User: The target is a plasmid stabilization protein from Bacteroidota, possibly one domain of it: MVTNNIEIVWTKPAQNQLREIYKYISKESIQNATRVINDLTHAVANIANHPEKHKIDQYKTDNDGTYRASEKHHFRVSYRNENQIIRILRIRHTKMNP

The starting nanobody is: AVQLQASGGGFVQPGGSLRLSCAASGFTSIIHAVGWFRQAPGKEREFVSAIDRLLESAYYADSVKGRFTISRDNSKNTVYLQMNSLRAEDTATYYCAASHDVTASSVEEYDYWGQGTQVTVSS

Modelled complex:
Amino acid sequence: MVTNNIEIVWTKPAQNQLREIYKYISKESIQNATRVINDLTHAVANIANHPEKHKIDQYKTDNDGTYRASEKHHFRVSYRNENQIIRILRIRHTKMNP
Amino acid sequence: AVQLQASGGGFVQPGGSLRLSCAASGFTSIIHAVGWFRQAPGKEREFVSAIDRLLESAYYADSVKGRFTISRDNSKNTVYLQMNSLRAEDTATYYCAASHDVTASSVEEYDYWGQGTQVTVSS
Repeated sequence: MVTNNIEIVWTKPAQNQLREIYKYISKESIQNATRVINDLTHAVANIANHPEKHKIDQYKTDNDGTYRASEKHHFRVSYRNENQIIRILRIRHTKMNP
Repeated sequence: AVQLQASGGGFVQPGGSLRLSCAASGFTSIIHAVGWFRQAPGKEREFVSAIDRLLESAYYADSVKGRFTISRDNSKNTVYLQMNSLRAEDTATYYCAASHDVTASSVEEYDYWGQGTQVTVSS
């Protein structure tokens, strides 16, 4: 039963990173890029259904428990849960590190 | 819940122009694509055009490319379909729809539907 929706706010950095991911994957396959982007946006929507389900963001300094992360398709979605607002902060490839 | 209100239809002569509007209200933060579909009497509802919020991309059915332009208001509440060089075959009820998916171009991919607005192109 859906009575209220938690608001999802995409920060500008997160939007830019999503577009960069789409462009990168599209070089090899537009269809795969679309699937990955849709899977990521569906994962974000699922965060709103279970906002405390995902791990505390271990890379966030001074985390008061409101910063969390979720991983899909080797991408990490970092977000902050502040009551009824989910703010999408970053999307990074989990294997981008050297 | 998301509500969509389509408007701007009307009667126009061939070669004329119309601009349709799709105003979205309710919980719109989960909407990533807004699209236009049309249905002529006795035909199936067909894709016309769509615009992605997050990807900032627009796409069009082949039958309307070069004649129709989809755009989004910076407020992100309203999507427009500018229809130029209208032809008799563009006569249809036009529906706006919204999707949780980017690059959605099929009826099955759209989650929310507005009431239609009639476009009639006739001499």

Where do they meet?

Expert: The binder's CDR1 lies along target residues N5 to I8 and touches T41. CDR2 meets the target's strand residue W10 and helical residues Q15, L18, R19 and Y22, while CDR3 reaches target I37, N38 and H42. Numbering is sequential along each chain. Both the structures and the binding effects are model predictions, so experiments might show something different.

User: What do F27L and V102N do to the binder?

Expert: Predicted affinity decreases. F27 in CDR1 originally rests on target N5, I6 and E7, and V102 in CDR3 on target I37. Losing an aromatic ring or putting a polar amide against isoleucine could hurt, but this design has no reliable pose to check.

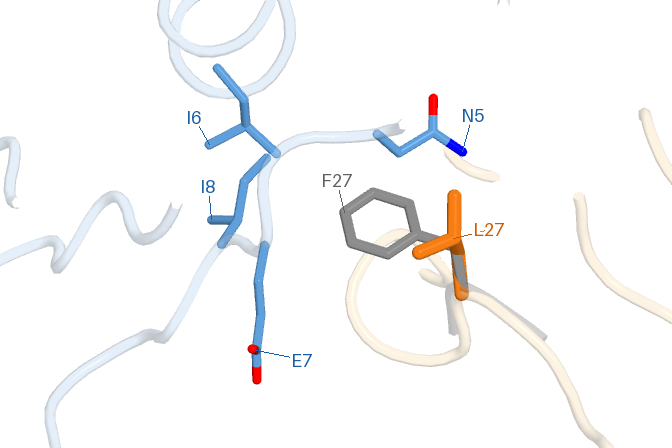
F27L overlaid on the earlier pose near target N5 to I8, with the old side chain gray, the new one orange and target residues blue. In every panel, a dashed line is a polar contact in that particular model; the description keeps to bonds found in a majority of the models.

User: What about R53E with L55F?

Expert: This CDR2 pair is computed to be unfavorable. Beforehand, R53 grazes target W10 and L55 sits against target Y22. The new placement is uncertain, and either charge reversal or added bulk could be responsible.

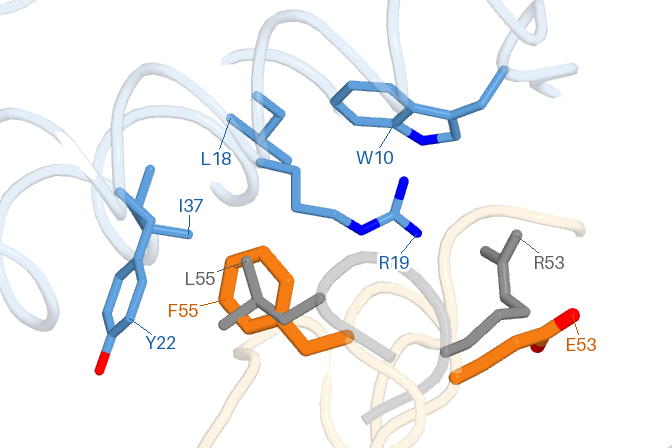
R53E and L55F beside target W10, L18, R19, Y22 and I37.

User: And R53K alone?

Expert: Predicted affinity is about unchanged, so the starting design stays. Lysine keeps the positive charge and loses the faint touch on target W10, suggesting that this contact matters little.

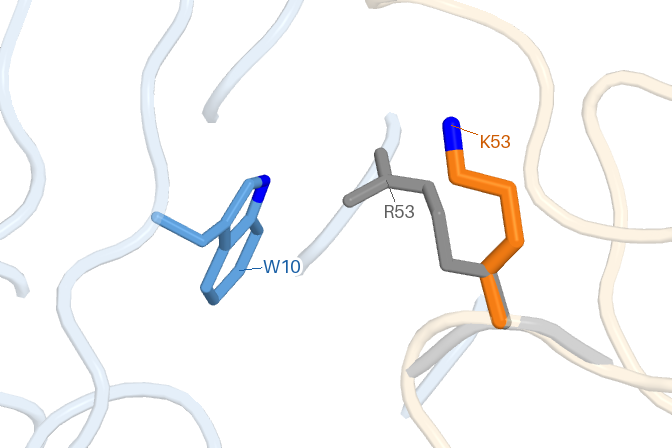
R53K near target W10.

User: How does S29F fare?

Expert: The design is less likely to bind, by the model. S29 in CDR1 nestles against target I8 and hydrogen-bonds to its backbone. No dependable pose emerges for phenylalanine, which lacks the hydroxyl and may crowd the strand.

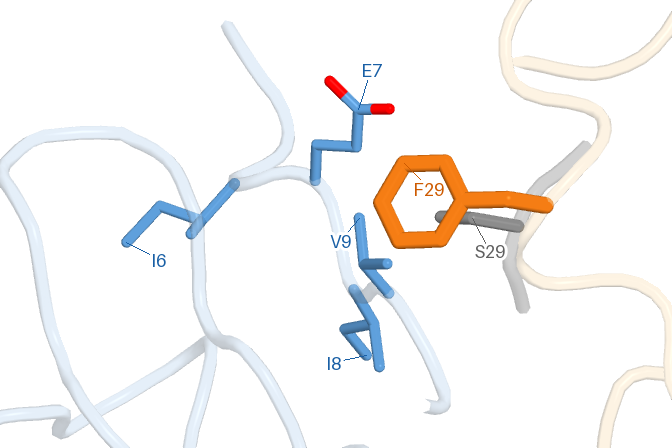
S29F overlaid on the earlier pose beside target I6 to V9.

User: What happens with L54V?

Expert: Predicted affinity falls. L54 in CDR2 fits against target W10, Q15 and L18. Valine is also hydrophobic but may be too short for that patch, although its position is unresolved.

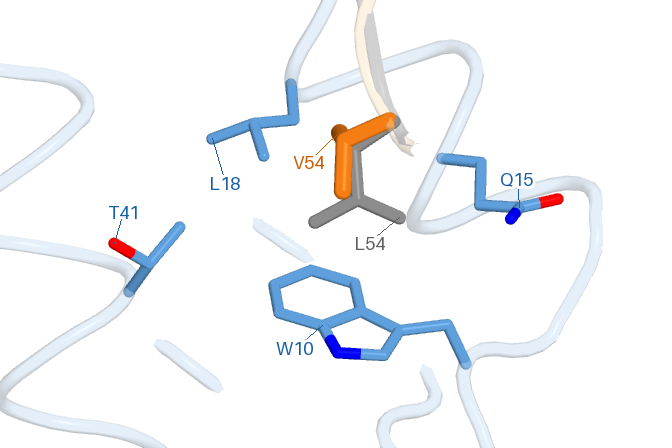
L54V among target W10, Q15, L18 and T41.

User: And D101K?

Expert: Predicted affinity increases, making this the best design so far. In CDR3, lysine keeps aspartate's contact with target N38 but loses its hydrogen bond to target H42. The contacts do not explain the gain; removing the negative charge may help.

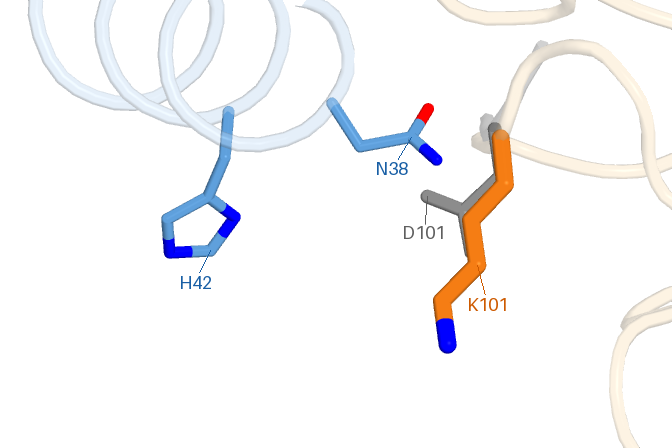
D101K beside target N38 and H42.

User: With K101 carried forward, what do L55H and E56W do?

Expert: They are computed to be strongly unfavorable. L55 lies against target R19 and Y22, and its neighbor E56 forms a salt bridge with that arginine. The changes remove both an aliphatic side chain and the acid, plausible costs, though no clear pose results.

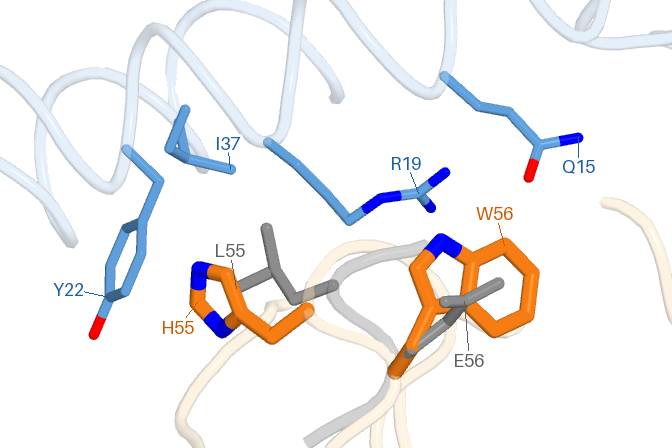
L55H and E56W overlaid on the earlier pose near target Q15, R19, Y22 and I37.

User: How about S29T with I30L?

Expert: The pair is computed to be roughly neutral and is not kept. In CDR1, T29 touches target E7 and hydrogen-bonds to the backbone of target I8. L30 contacts target I8 and A45, where isoleucine only brushed I8. Contacts lost by binder F27 and H32 may offset these gains.

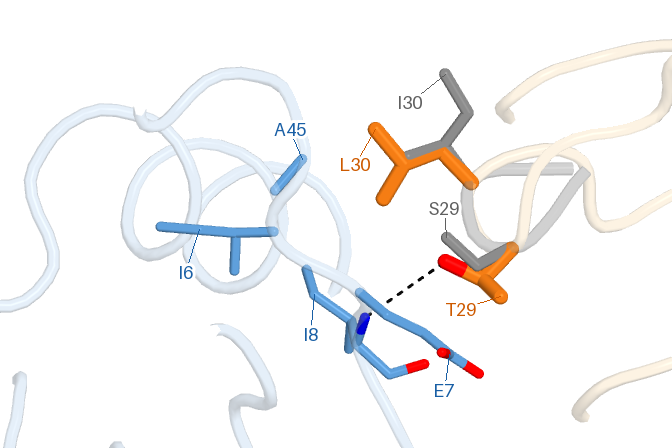
S29T and I30L beside target I6, E7, I8 and A45.

User: What about L55P with T103I?

Expert: Predicted affinity decreases sharply, with no trustworthy pose. Before the changes, L55 contacts target R19 and Y22, while T103 in CDR3 touches target Y22 and hydrogen-bonds to target T34. Proline could distort CDR2 and isoleucine lacks the hydroxyl; this design cannot separate the effects.

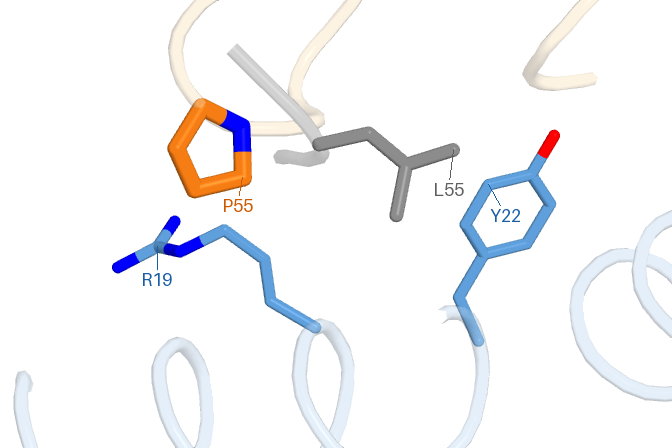
L55P overlaid on the earlier pose near target R19 and Y22.

User: And S57L with T103I?

Expert: This design is more likely to bind, by the model, and becomes the best design so far. L57 in CDR2 reaches target Y22, where serine had no stable contact. I103 rests on target Y22 and T34, losing the hydrogen bond to T34 while its backbone bonds to target N38. More hydrophobic cover around the tyrosine may explain the gain, though neither change is isolated. This also points to proline as the previous design's problem.

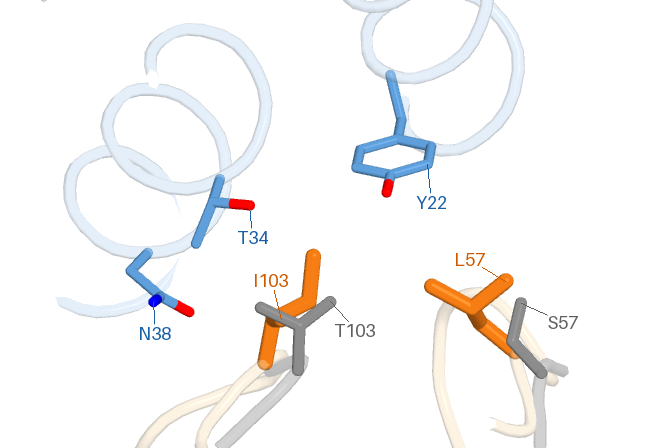
S57L and T103I around target Y22, T34 and N38.

User: Keeping L57, K101 and I103, what do F27Y and L54R do?

Expert: Predicted affinity drops steeply, and the pose shifts. Y27 retains target N5 and adds contact with target I6, including a hydrogen bond to its backbone. R54 still touches target W10 and L18 but loses Q15 and the backbone hydrogen bond to target R19. A charge on that hydrophobic patch is a plausible cause.

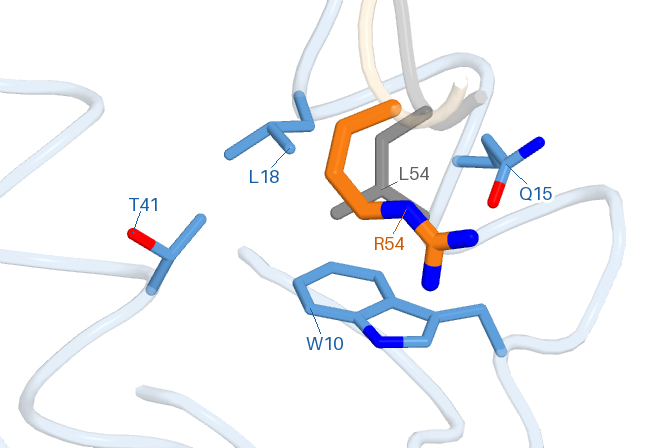
L54R among target W10, Q15, L18 and T41.

User: What about F27L with L55P?

Expert: By the model, the design is far less likely to bind, and it cannot be placed reliably. F27 touches only target N5, whereas L55 contacts target L18, R19 and Y22 and hydrogen-bonds to R19 through its backbone. Proline restricts backbone shape, making it the likelier culprit.

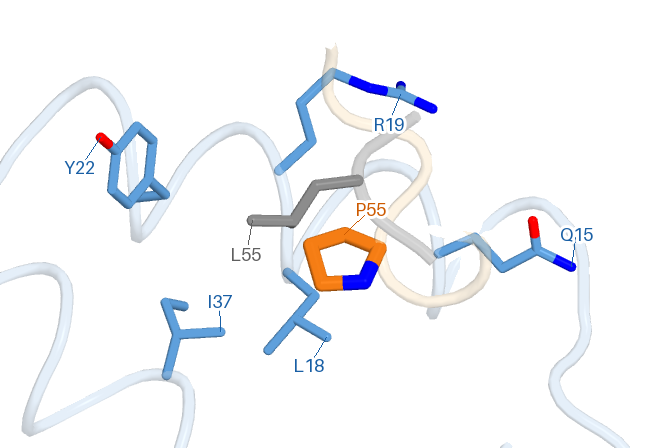
L55P near target Q15, L18, R19, Y22 and I37.

User: How do K101S and I103H fare?

Expert: They are computed to be unfavorable. S101 only skims target N38, where lysine rested, and H42. H103 touches the target's I30 and T34 but gives up Y22 and the backbone bond to N38. Binder L55 and V102 also lose contacts, suggesting a looser fit.

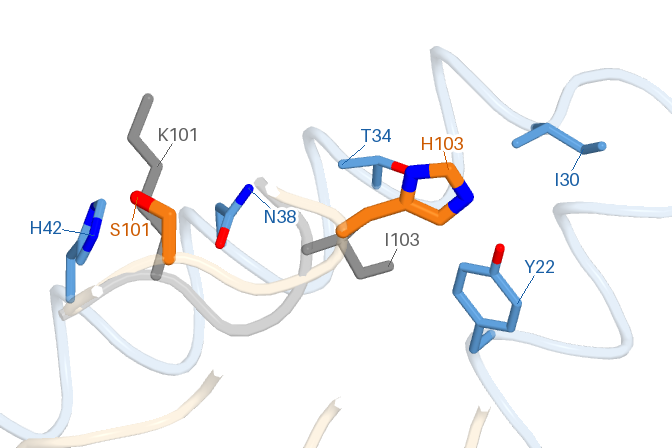
K101S and I103H beside target Y22, I30, T34, N38 and H42.

User: And K101L with I103S?

Expert: There is a large decrease in predicted affinity. L101 maintains contact with target N38, but S103 hardly reaches target Y22 and T34. Losing isoleucine's hydrophobic bulk there is the more evident explanation, though both changes could contribute.

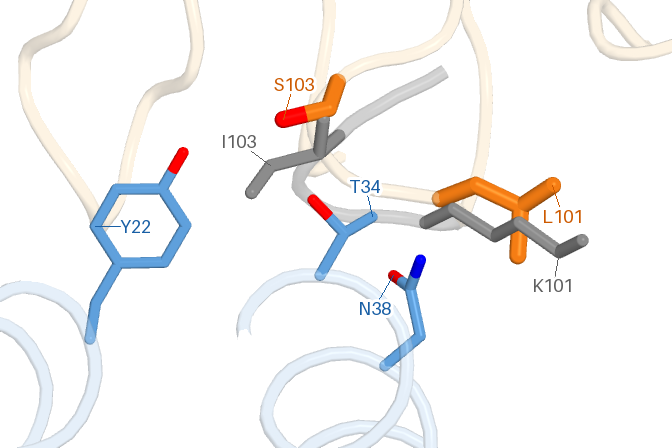
K101L and I103S near target Y22, T34 and N38.

User: What happens with I30T and K101A?

Expert: The pair is computed to be favorable and gives the best design so far. Binder T30 settles against target A45, where isoleucine had no lasting contact, and binder S29 regains its hydrogen bond to the backbone of target I8. A101 scarcely meets target N38, and binder E56 loses its salt bridge to target R19. Better seating of CDR1 may outweigh those losses, but the credit belongs to the pair.

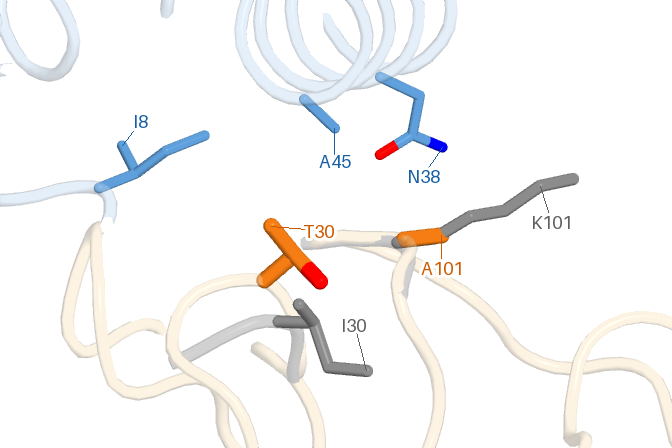
I30T and K101A beside target I8, N38 and A45.

User: With T30 and A101 carried forward too, what does V102Y do?

Expert: It is computed to be highly unfavorable. V102 sits against target I37 and T41, with its backbone hydrogen-bonded to target N38. Tyrosine is probably too large for this spot on the helix, though no firm pose confirms that.

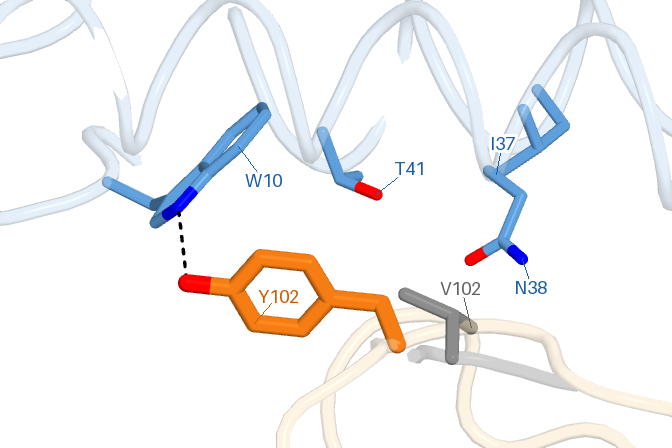
V102Y near target W10, I37, N38 and T41.

User: How about S29I with I103S?

Expert: Predicted affinity decreases greatly, leaving the pose uncertain. The changes remove the hydroxyl that bonds to target I8 and the hydrocarbon covering target Y22 and T34, so both CDR1 and CDR3 may suffer.

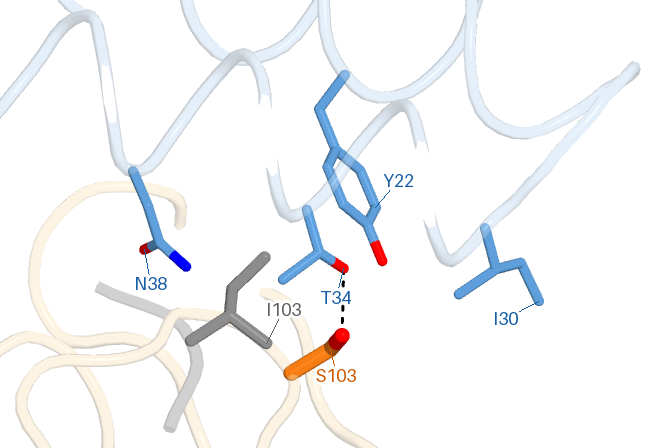
I103S near target Y22, I30, T34 and N38.

User: And S29M with I103L?

Expert: This design is much less likely to bind, by the model. M29 touches target E7 instead of bonding to I8, and binder T30 leaves target A45. L103 keeps target Y22 but loses T34 and N38, hinting that side-chain branching matters. Salt bridges gained from binder E56 to target K12 and R19 apparently cannot compensate.

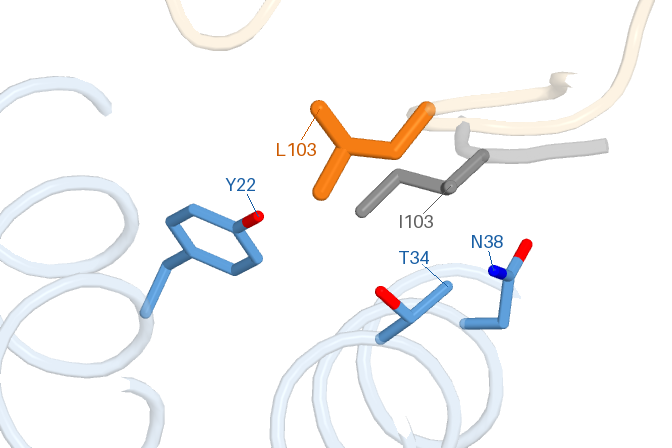
I103L beside target Y22, T34 and N38.

User: Which design is best overall?

Expert: The one with I30T, S57L, D101A and T103I. Its predicted affinity is far above the starting design's, and its interface is modelled with moderate confidence.

Its sequence is: AVQLQASGGGFVQPGGSLRLSCAASGFTSTIHAVGWFRQAPGKEREFVSAIDRLLELAYYADSVKGRFTISRDNSKNTVYLQMNSLRAEDTATYYCAASHAVIASSVEEYDYWGQGTQVTVSS

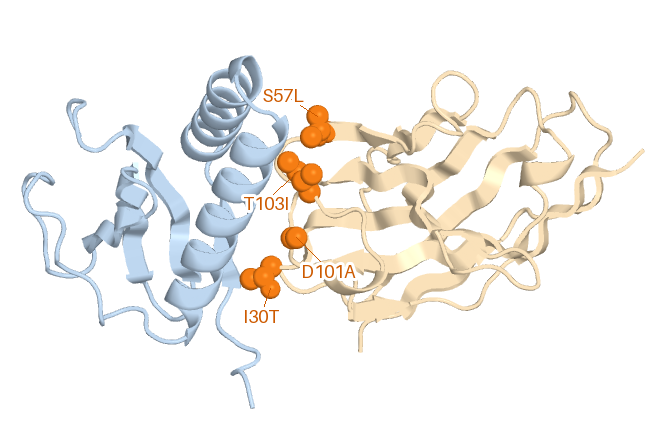
The final complex, with the target pale blue, the binder pale orange and side chains that differ from the start as orange spheres.

User: What does this target want from a binder?

Expert: The predictions favor aliphatic side chains fitted to the target's helices and nearby strand. Binder L54 covers target W10, Q15 and L18; binder L55, L57 and I103 gather around target Y22; and a compact V102 meets target I37 and T41. The backbones of binder V102 and I103 hydrogen-bond to target N38.

In CDR1, they favor a small hydroxyl side chain at 29 for the backbone of target I8, with T30 against target A45. Binder position 101 seems better without aspartate, and the best design manages without a salt bridge to target R19.

They disfavor shortening L54 and placing large rings at 29 or 102. Paired changes also argue, less directly, against arginine at 54, proline at 55, and serine, histidine or leucine in place of I103.